Mutational refinement of a minibinder against purine nucleoside phosphorylase

A site built largely from loops, with exposed backbone and charged side chains beside small nonpolar patches, poses a problem of compensation: a binder must cover the nonpolar surface while replacing the hydrogen bonds that buried polar groups once made with water. Here such a site, on purine nucleoside phosphorylase from the Bacteroidota/Chlorobiota group, was paired with a 76-residue minibinder. All structures and binding effects were predicted by computation, and none was measured.

Target sequence: MKIIKAFNDDRLLSGITQVDNTEFPWPGYSFSISPATTPEHVERSYLALARELDVDRERIVTVHQVHGTEILVADSRTQAQADALITTTPGLIVGVKLADCCGVLMYDASVGVVAAIHSGWRGTAGNIVGKTIEILTSRFKTKTSDIRVWLSPCASGSHYEVGEDVFQVLAKHCTPLGSKWLFDNHQAIRDQCFSAGIGEQNIDVRSECTITDEQWHSYRRDGERSGRMLAFIGLRFTPEKSQ

Starting binder: VSLDIDENEAFLRQLFERYEPDEEGNYDEPYRQFNQRVQRQLRQLLQRGLIDAEEAARQQRRMDELFSNFLRRFVQ

Backbone model:
Amino acid sequence: MKIIKAFNDDRLLSGITQVDNTEFPWPGYSFSISPATTPEHVERSYLALARELDVDRERIVTVHQVHGTEILVADSRTQAQADALITTTPGLIVGVKLADCCGVLMYDASVGVVAAIHSGWRGTAGNIVGKTIEILTSRFKTKTSDIRVWLSPCASGSHYEVGEDVFQVLAKHCTPLGSKWLFDNHQAIRDQCFSAGIGEQNIDVRSECTITDEQWHSYRRDGERSGRMLAFIGLRFTPEKSQ
Amino acid sequence: VSLDIDENEAFLRQLFERYEPDEEGNYDEPYRQFNQRVQRQLRQLLQRGLIDAEEAARQQRRMDELFSNFLRRFVQ
Repeated sequence: MKIIKAFNDDRLLSGITQVDNTEFPWPGYSFSISPATTPEHVERSYLALARELDVDRERIVTVHQVHGTEILVADSRTQAQADALITTTPGLIVGVKLADCCGVLMYDASVGVVAAIHSGWRGTAGNIVGKTIEILTSRFKTKTSDIRVWLSPCASGSHYEVGEDVFQVLAKHCTPLGSKWLFDNHQAIRDQCFSAGIGEQNIDVRSECTITDEQWHSYRRDGERSGRMLAFIGLRFTPEKSQ
Repeated sequence: VSLDIDENEAFLRQLFERYEPDEEGNYDEPYRQFNQRVQRQLRQLLQRGLIDAEEAARQQRRMDELFSNFLRRFVQ
């Protein structure tokens, strides 16, 4: 399975899956129910990821994403509707499913907390990233100077065409394109991190555009044929040392 | 003994009448609700000894195929 690592920290399992058709025909590994996949195909994709990460399938936890701003603090599997997950449970891997929306991964190693956030234009307009950071600082004693942030490939500001509905709520990050606008979701999310007190040196941003780079699933590009990526993060188990 | 295709398809029709897909085209929530119904039906048949584990697995695959075929028709 093709995976890009998010953070270079041995205490973490973190990354995002890519388009990979080596085990399955198109869309290959895919992590949401869609017209392009069967439920069995999606479950086999999660099982393949679990094998790749050397974890039990039940340790990989996602939510039903609804493009809102609900944030769940999780310690086990859930059926909840949310667009972000936070955990302090070692060995639990939280993930978000993506095709053009930005996946945002966060951690504070000193506290031992990780988060996975799904931020499309609605979640970005609702500041789900800022709300997540507020929970990290208020409930988990995290300092913003200790938070590390990673932004996934997404629909880029060079190609993400949007209409008046997006412009009315995210105008600062839209540039004109004829009768439409181009929306820079990466920059909007970076600015939300800055507003929450995260320094630029703590933010790593992927440069790939999902629309134009076929190594990434894109609903804008492929429509109903598109698969879904999983962006994920978890704290590794610390092996118990003998005596 | 088999799960009723027409009843389960009618349930799918009700789910999709009120479902609005997200902007990434995900259908995890309607599948979750449908699969909960299927799992309850299979658990009842298993507890009554009317089917075994292999038949339950075959019926699960039939219902997953029903869902996938319904979804493809729905989006066209």

In the starting model, the binder's loop from Asp22 to Tyr27 reached into a mostly polar region around target His67, His118 and Arg228, while its second and third helices lay against the target segment from Ser32 to Pro39. In each round, a script mutated the working design, meaning the best so far, and the variant was compared with it.

1. The first mutation, Phe67Tyr, left the binder's predicted hold neither tighter nor looser. In the third helix, Phe67 had rested against target Ile33, which tyrosine only grazed. Binder Tyr27 and Asp28 also lost their packing against that isoleucine, while Asp28 gained a salt bridge to target Lys97, perhaps in compensation. The starting design was retained.

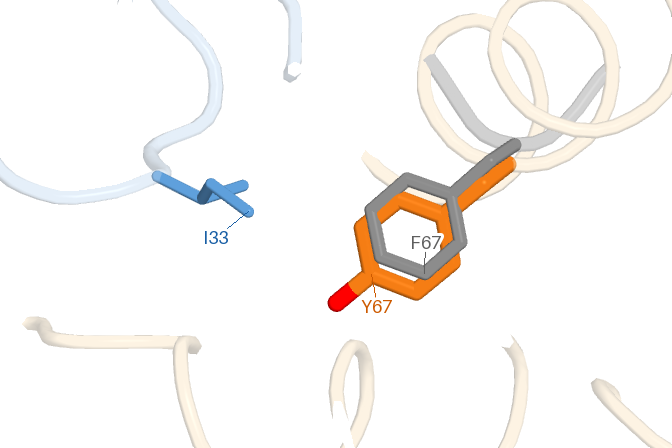
Phe67Tyr beside target Ile33, with the old side chain in gray, the new in orange and the target in blue. Each close-up shows one of several predicted models, with close polar atoms joined by dashes; the description keeps to bonds found in a majority of the models.

2. The predicted effect of Phe67Gln with Val75Asn on binding was strongly negative. The original side chains had covered target Ile33 and target Pro35 and Glu224, respectively, and the variant could not be placed reliably. Polar amides may have suited these positions poorly, but neither could be blamed alone.

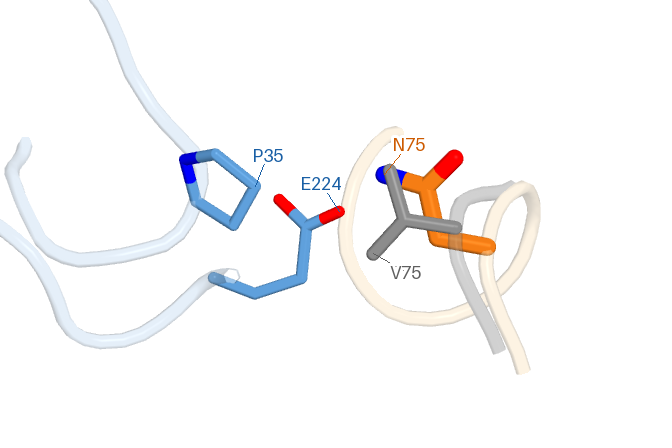
Val75Asn, overlaid on the earlier pose, near target Pro35 and Glu224.

3. Following Phe67Leu, computed affinity fell sharply relative to the working design. No dependable binding arrangement emerged to show what became of the contact with target Ile33. Since leucine is also hydrophobic and tyrosine had been tolerated, the position appeared to need an aromatic ring's size or shape.

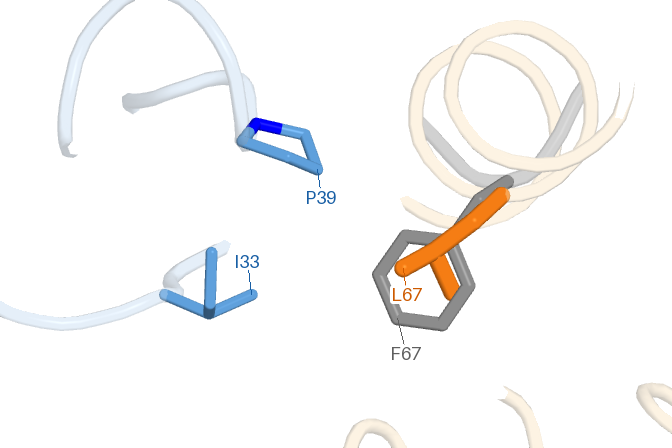
Phe67Leu with target Ile33 and Pro39.

4. The variant carrying Phe67Tyr and Ser68Arg lost much of its predicted affinity. Binder Ser68 had only brushed target Thr37, Thr38 and Pro39, and the new complex was too uncertain to interpret. Because Phe67Tyr alone was neutral, arginine was the likely cause, possibly through crowding or burial of its charge.

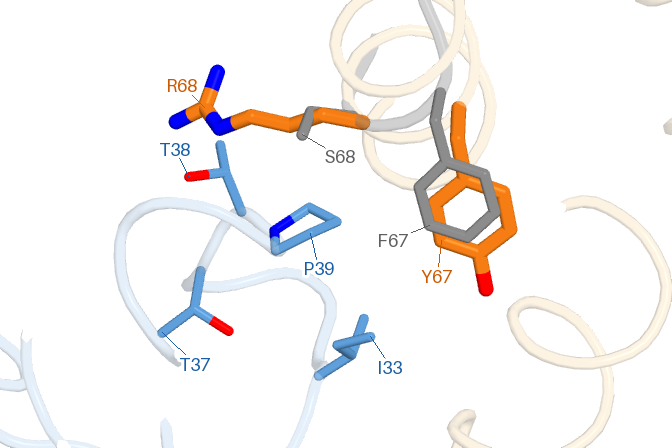
Ser68Arg and Phe67Tyr with target Ile33, Thr37, Thr38 and Pro39.

5. The mutation Val75Tyr loosened the modelled hold. Near the end of the third helix, valine had fitted against target Pro35 and Glu224, whereas tyrosine kept only a marginal contact with Glu224. The ring was probably too large for that space.

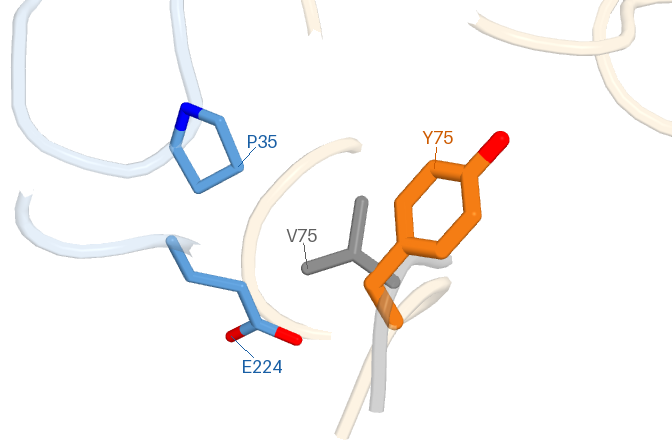
Val75Tyr near target Pro35 and Glu224.

6. The computed effect of Asp22Gln on binding was neutral. Both side chains at this loop position lay against target His67, suggesting that the charge was dispensable. Binder Tyr27 exchanged a backbone hydrogen bond with target Ile33 for a bond to target Glu224, binder Asn26 lost its bond to target Arg228, and binder Asp28 paired with target Lys97. The mutation was not kept.

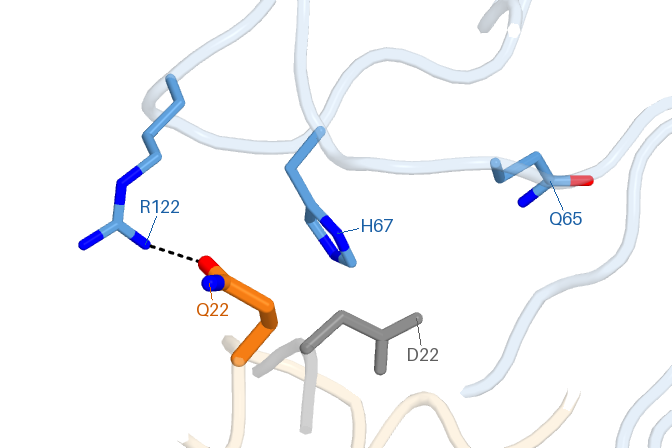
Asp22Gln with target Gln65, His67 and Arg122.

7. After Asp28Pro, Leu71Gln and Val75Ile, predicted affinity decreased greatly. Binder Asp28 had hydrogen-bonded to target Ser32 and the Ile33 backbone, while Leu71 and Val75 had both met target Pro35. The variant had no trustworthy placement. Proline could not have supplied those bonds, and glutamine made a nonpolar contact polar, but the three effects were not separable.

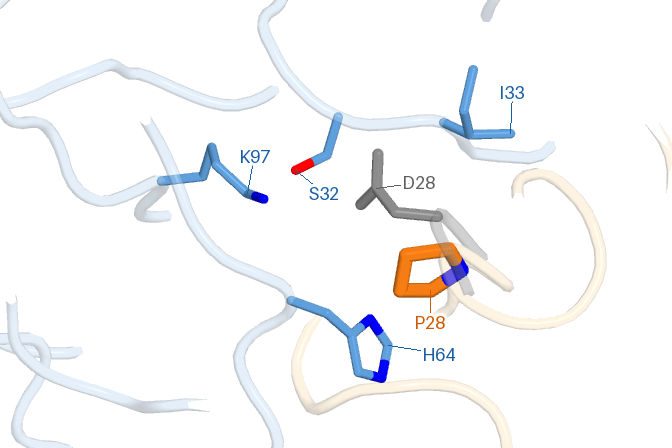
Asp28Pro, overlaid on the earlier pose, with target Ser32, Ile33, His64 and Lys97.

8. The variant with Asp6Glu and Arg32Ser gained predicted affinity and became the working design. Position 6, in the first helix, made no lasting target contact in either form. In the second helix, serine hydrogen-bonded to target Gln79, against which arginine had merely rested. Binder Asp28 gained contact with target His64 and a salt bridge to target Lys97, and binder Glu29 bonded to the same histidine. The smaller residue may have let this helix settle closer, although neither mutation was tested alone.

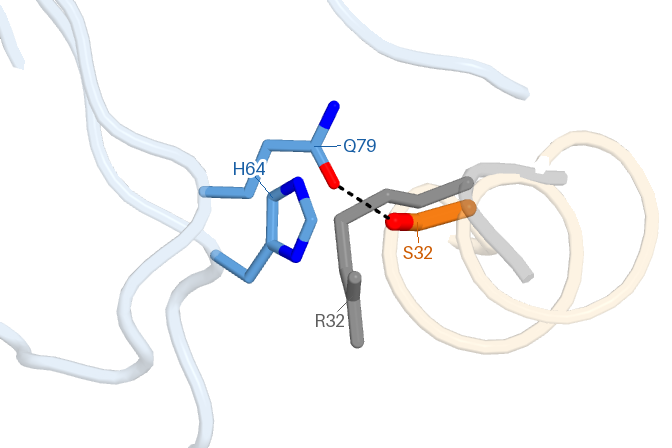
Arg32Ser with target His64 and Gln79.

9. The mutation Ser68Met tightened the predicted hold and was carried forward. Where serine had scarcely reached the target, methionine lay across target Pro35, Thr38 and Pro39. Binder Arg72 also gained contact with Pro35, although Phe67 lost its close fit to target Ile33. A flexible, uncharged chain plausibly suited this proline-flanked patch in a way that arginine had not.

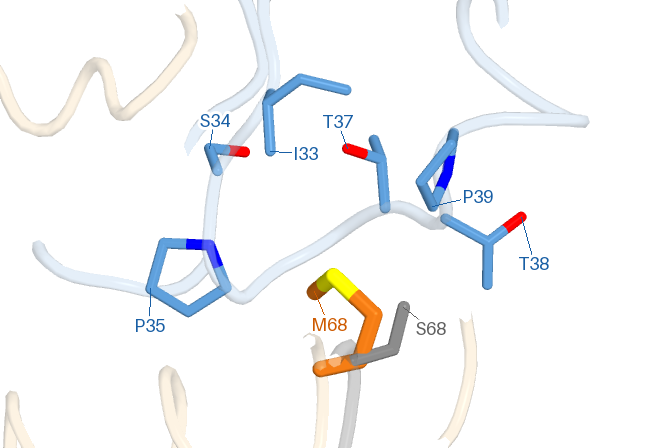
Ser68Met with target Ile33, Ser34, Pro35, Thr37, Thr38 and Pro39.

10. The effect of Val75Met on modelled binding was negative. Methionine preserved valine's contacts with target Pro35 and Glu224, but packing was lost between binder Arg72 and target Pro35, and between binder Asp28 and target Ile33. As with tyrosine, added bulk may have disturbed the fit.

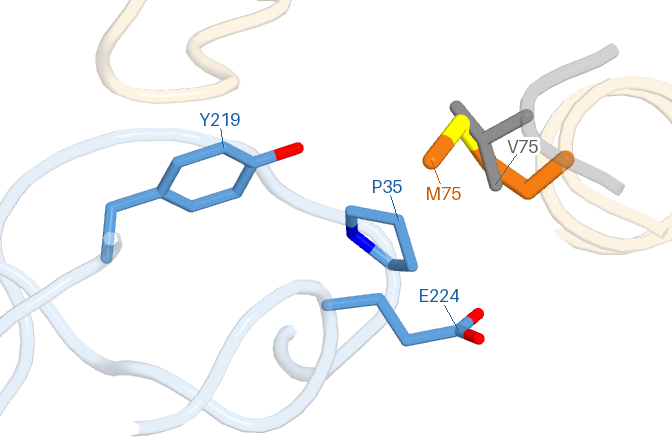
Val75Met with target Pro35, Tyr219 and Glu224.

11. Following Asp64Val, computed affinity was maintained at the level of the working design. Either residue at this third-helix position leaned on target Pro39, so removing the charge apparently offered little. The mutation was set aside.

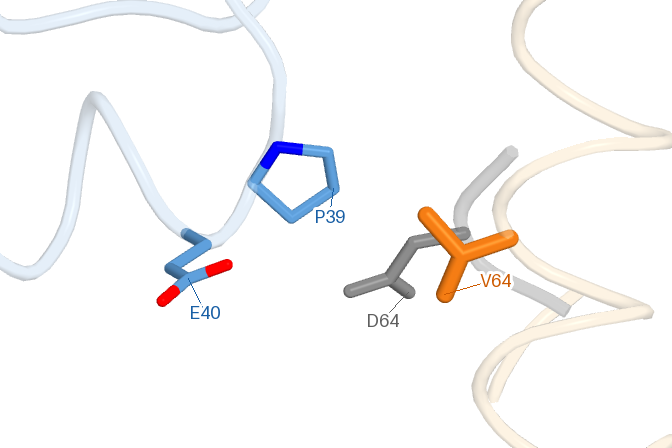
Asp64Val beside target Pro39 and Glu40.

12. The Asn26Asp variant lost predicted affinity. In the binder's loop, asparagine had contacted target Ser32 and hydrogen-bonded to both it and target Arg228, but aspartate kept only the bond to the serine. Despite the nearby arginine, another carboxylate may have been costly in an already acidic loop.

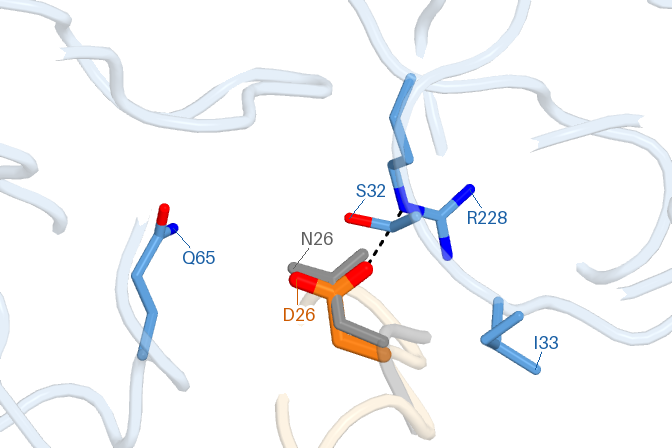
Asn26Asp with target Ser32, Ile33, Gln65 and Arg228.

13. With Glu24Leu, the modelled hold was neither tighter nor looser. The loop glutamate had hydrogen-bonded to target His118 and the backbone of target Ala99 and Cys101, whereas leucine merely skimmed target His67. Binder Glu23 also lost its salt bridge to target Arg122. The contacts did not explain why these losses were tolerated, and Glu24 was retained.

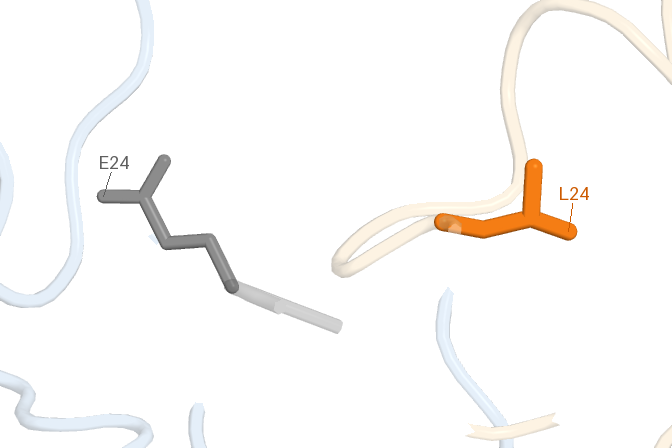
Glu24Leu, with the old binder overlaid on the new pose and no target residue near enough to draw.

14. The predicted effect of Phe67Met with Val75Gln was strongly negative. Beforehand, binder Phe67 had made only slight contact with target Ile33, and Val75 had met target Pro35 and Glu224; afterwards, no reliable complex was obtained. The cause was not isolated, but the result agreed with an aromatic requirement at position 67, perhaps to support the binder's own fold.

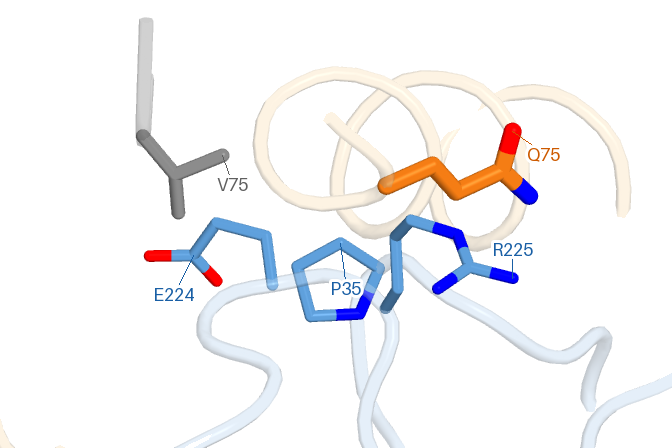
Val75Gln, overlaid on the earlier pose, with target Pro35, Glu224 and Arg225.

15. Following Asn26Tyr, Asp64Val and Val75Ala, predicted affinity increased, and all three entered the working design. Tyr26 gave up asparagine's hydrogen bonds but stayed against target Ser32 and Arg228, extended to target Gln65, His67 and Lys97, and bonded to Gln65 and the Lys97 backbone. Binder Glu23 gained contacts with target Cys101, Gly120 and the Trp121 backbone. Val64 still met target Pro39, while Ala75 kept target Glu224 and lost Pro35. Tyrosine's broad ring and polar tip offered the likeliest explanation, since Asp64Val alone had been neutral, but a contribution from alanine could not be excluded.

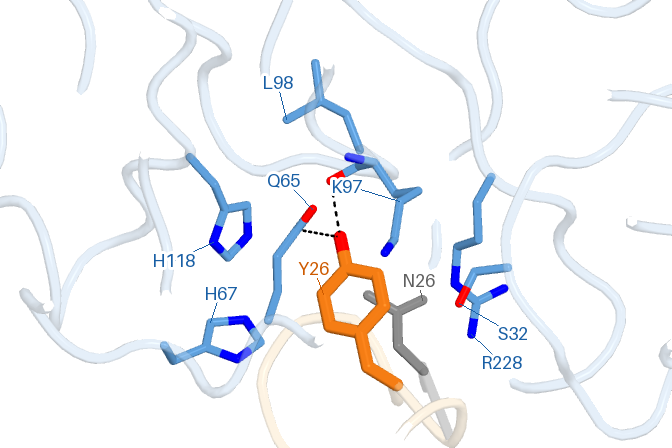
Asn26Tyr among target Ser32, Gln65, His67, Lys97, Leu98, His118 and Arg228.

16. The variant with Asp22Asn and Glu24Asp lost computed affinity. Asn22 stayed against target His67 without aspartate's hydrogen bond. Glu24 had bonded to target His118 and the backbone of target Ala99, Asp100 and Cys101, whereas the shorter Asp24 bonded to His67 and sat near the negative charge of Asp100. Repulsion might explain why this fared worse than uncharged leucine had, although the two mutations were not separated.

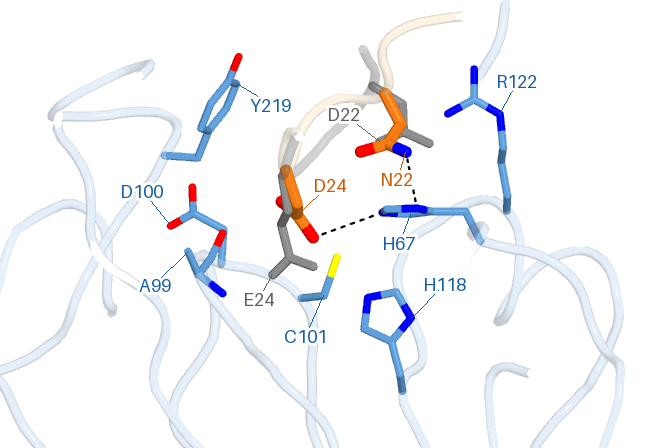
Glu24Asp and Asp22Asn with target His67, Ala99, Asp100, Cys101 and His118.

The best design overall came from round 15 and carried Asp6Glu, Asn26Tyr, Arg32Ser, Asp64Val, Ser68Met and Val75Ala. Its predicted binding was far better than that of the starting design, and its interface was modelled with confidence.

Final binder: VSLDIEENEAFLRQLFERYEPDEEGYYDEPYSQFNQRVQRQLRQLLQRGLIDAEEAARQQRRMVELFMNFLRRFAQ

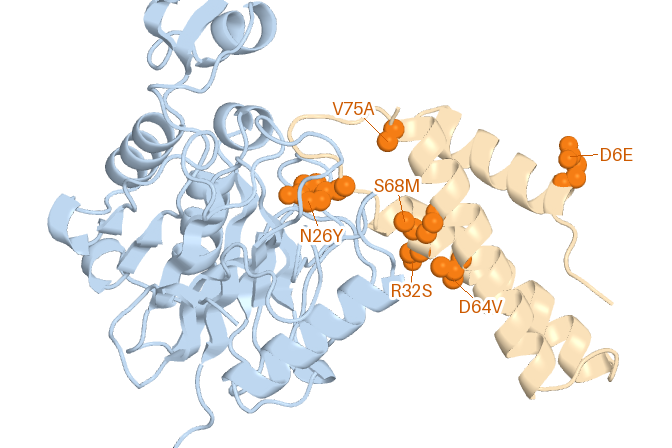
The final complex, with the target in pale blue, the binder in pale orange and side chains that differ from the start as orange spheres.

Taken together, the predictions favored a binder that engaged two kinds of surface. In the polar region, binder Glu23 paired with target Arg122, binder Glu24 reached the target backbone from Ala99 to Cys101, and binder Tyr26 combined packing with hydrogen bonds. Binder Asp28, Glu29 and a small polar residue at position 32 extended this network to target Lys97, His64 and Gln79. Along target Ile33 to Pro39, the favored design presented aromatic or nonpolar side chains at binder positions 27, 31, 68 and 71, with Met68 the only improvement traced to a single mutation.

The predictions also favored an aromatic residue at binder position 67 and a small nonpolar one at 75, while positions 22, 24 and 64 each tolerated an uncharged replacement. They disfavored leucine at 67, bulk at 75 and aspartate at 26. On the weaker evidence of combined mutations, they argued against arginine at 68, a shortened acid at 24, proline at 28 and polar amides at 67, 71 or 75.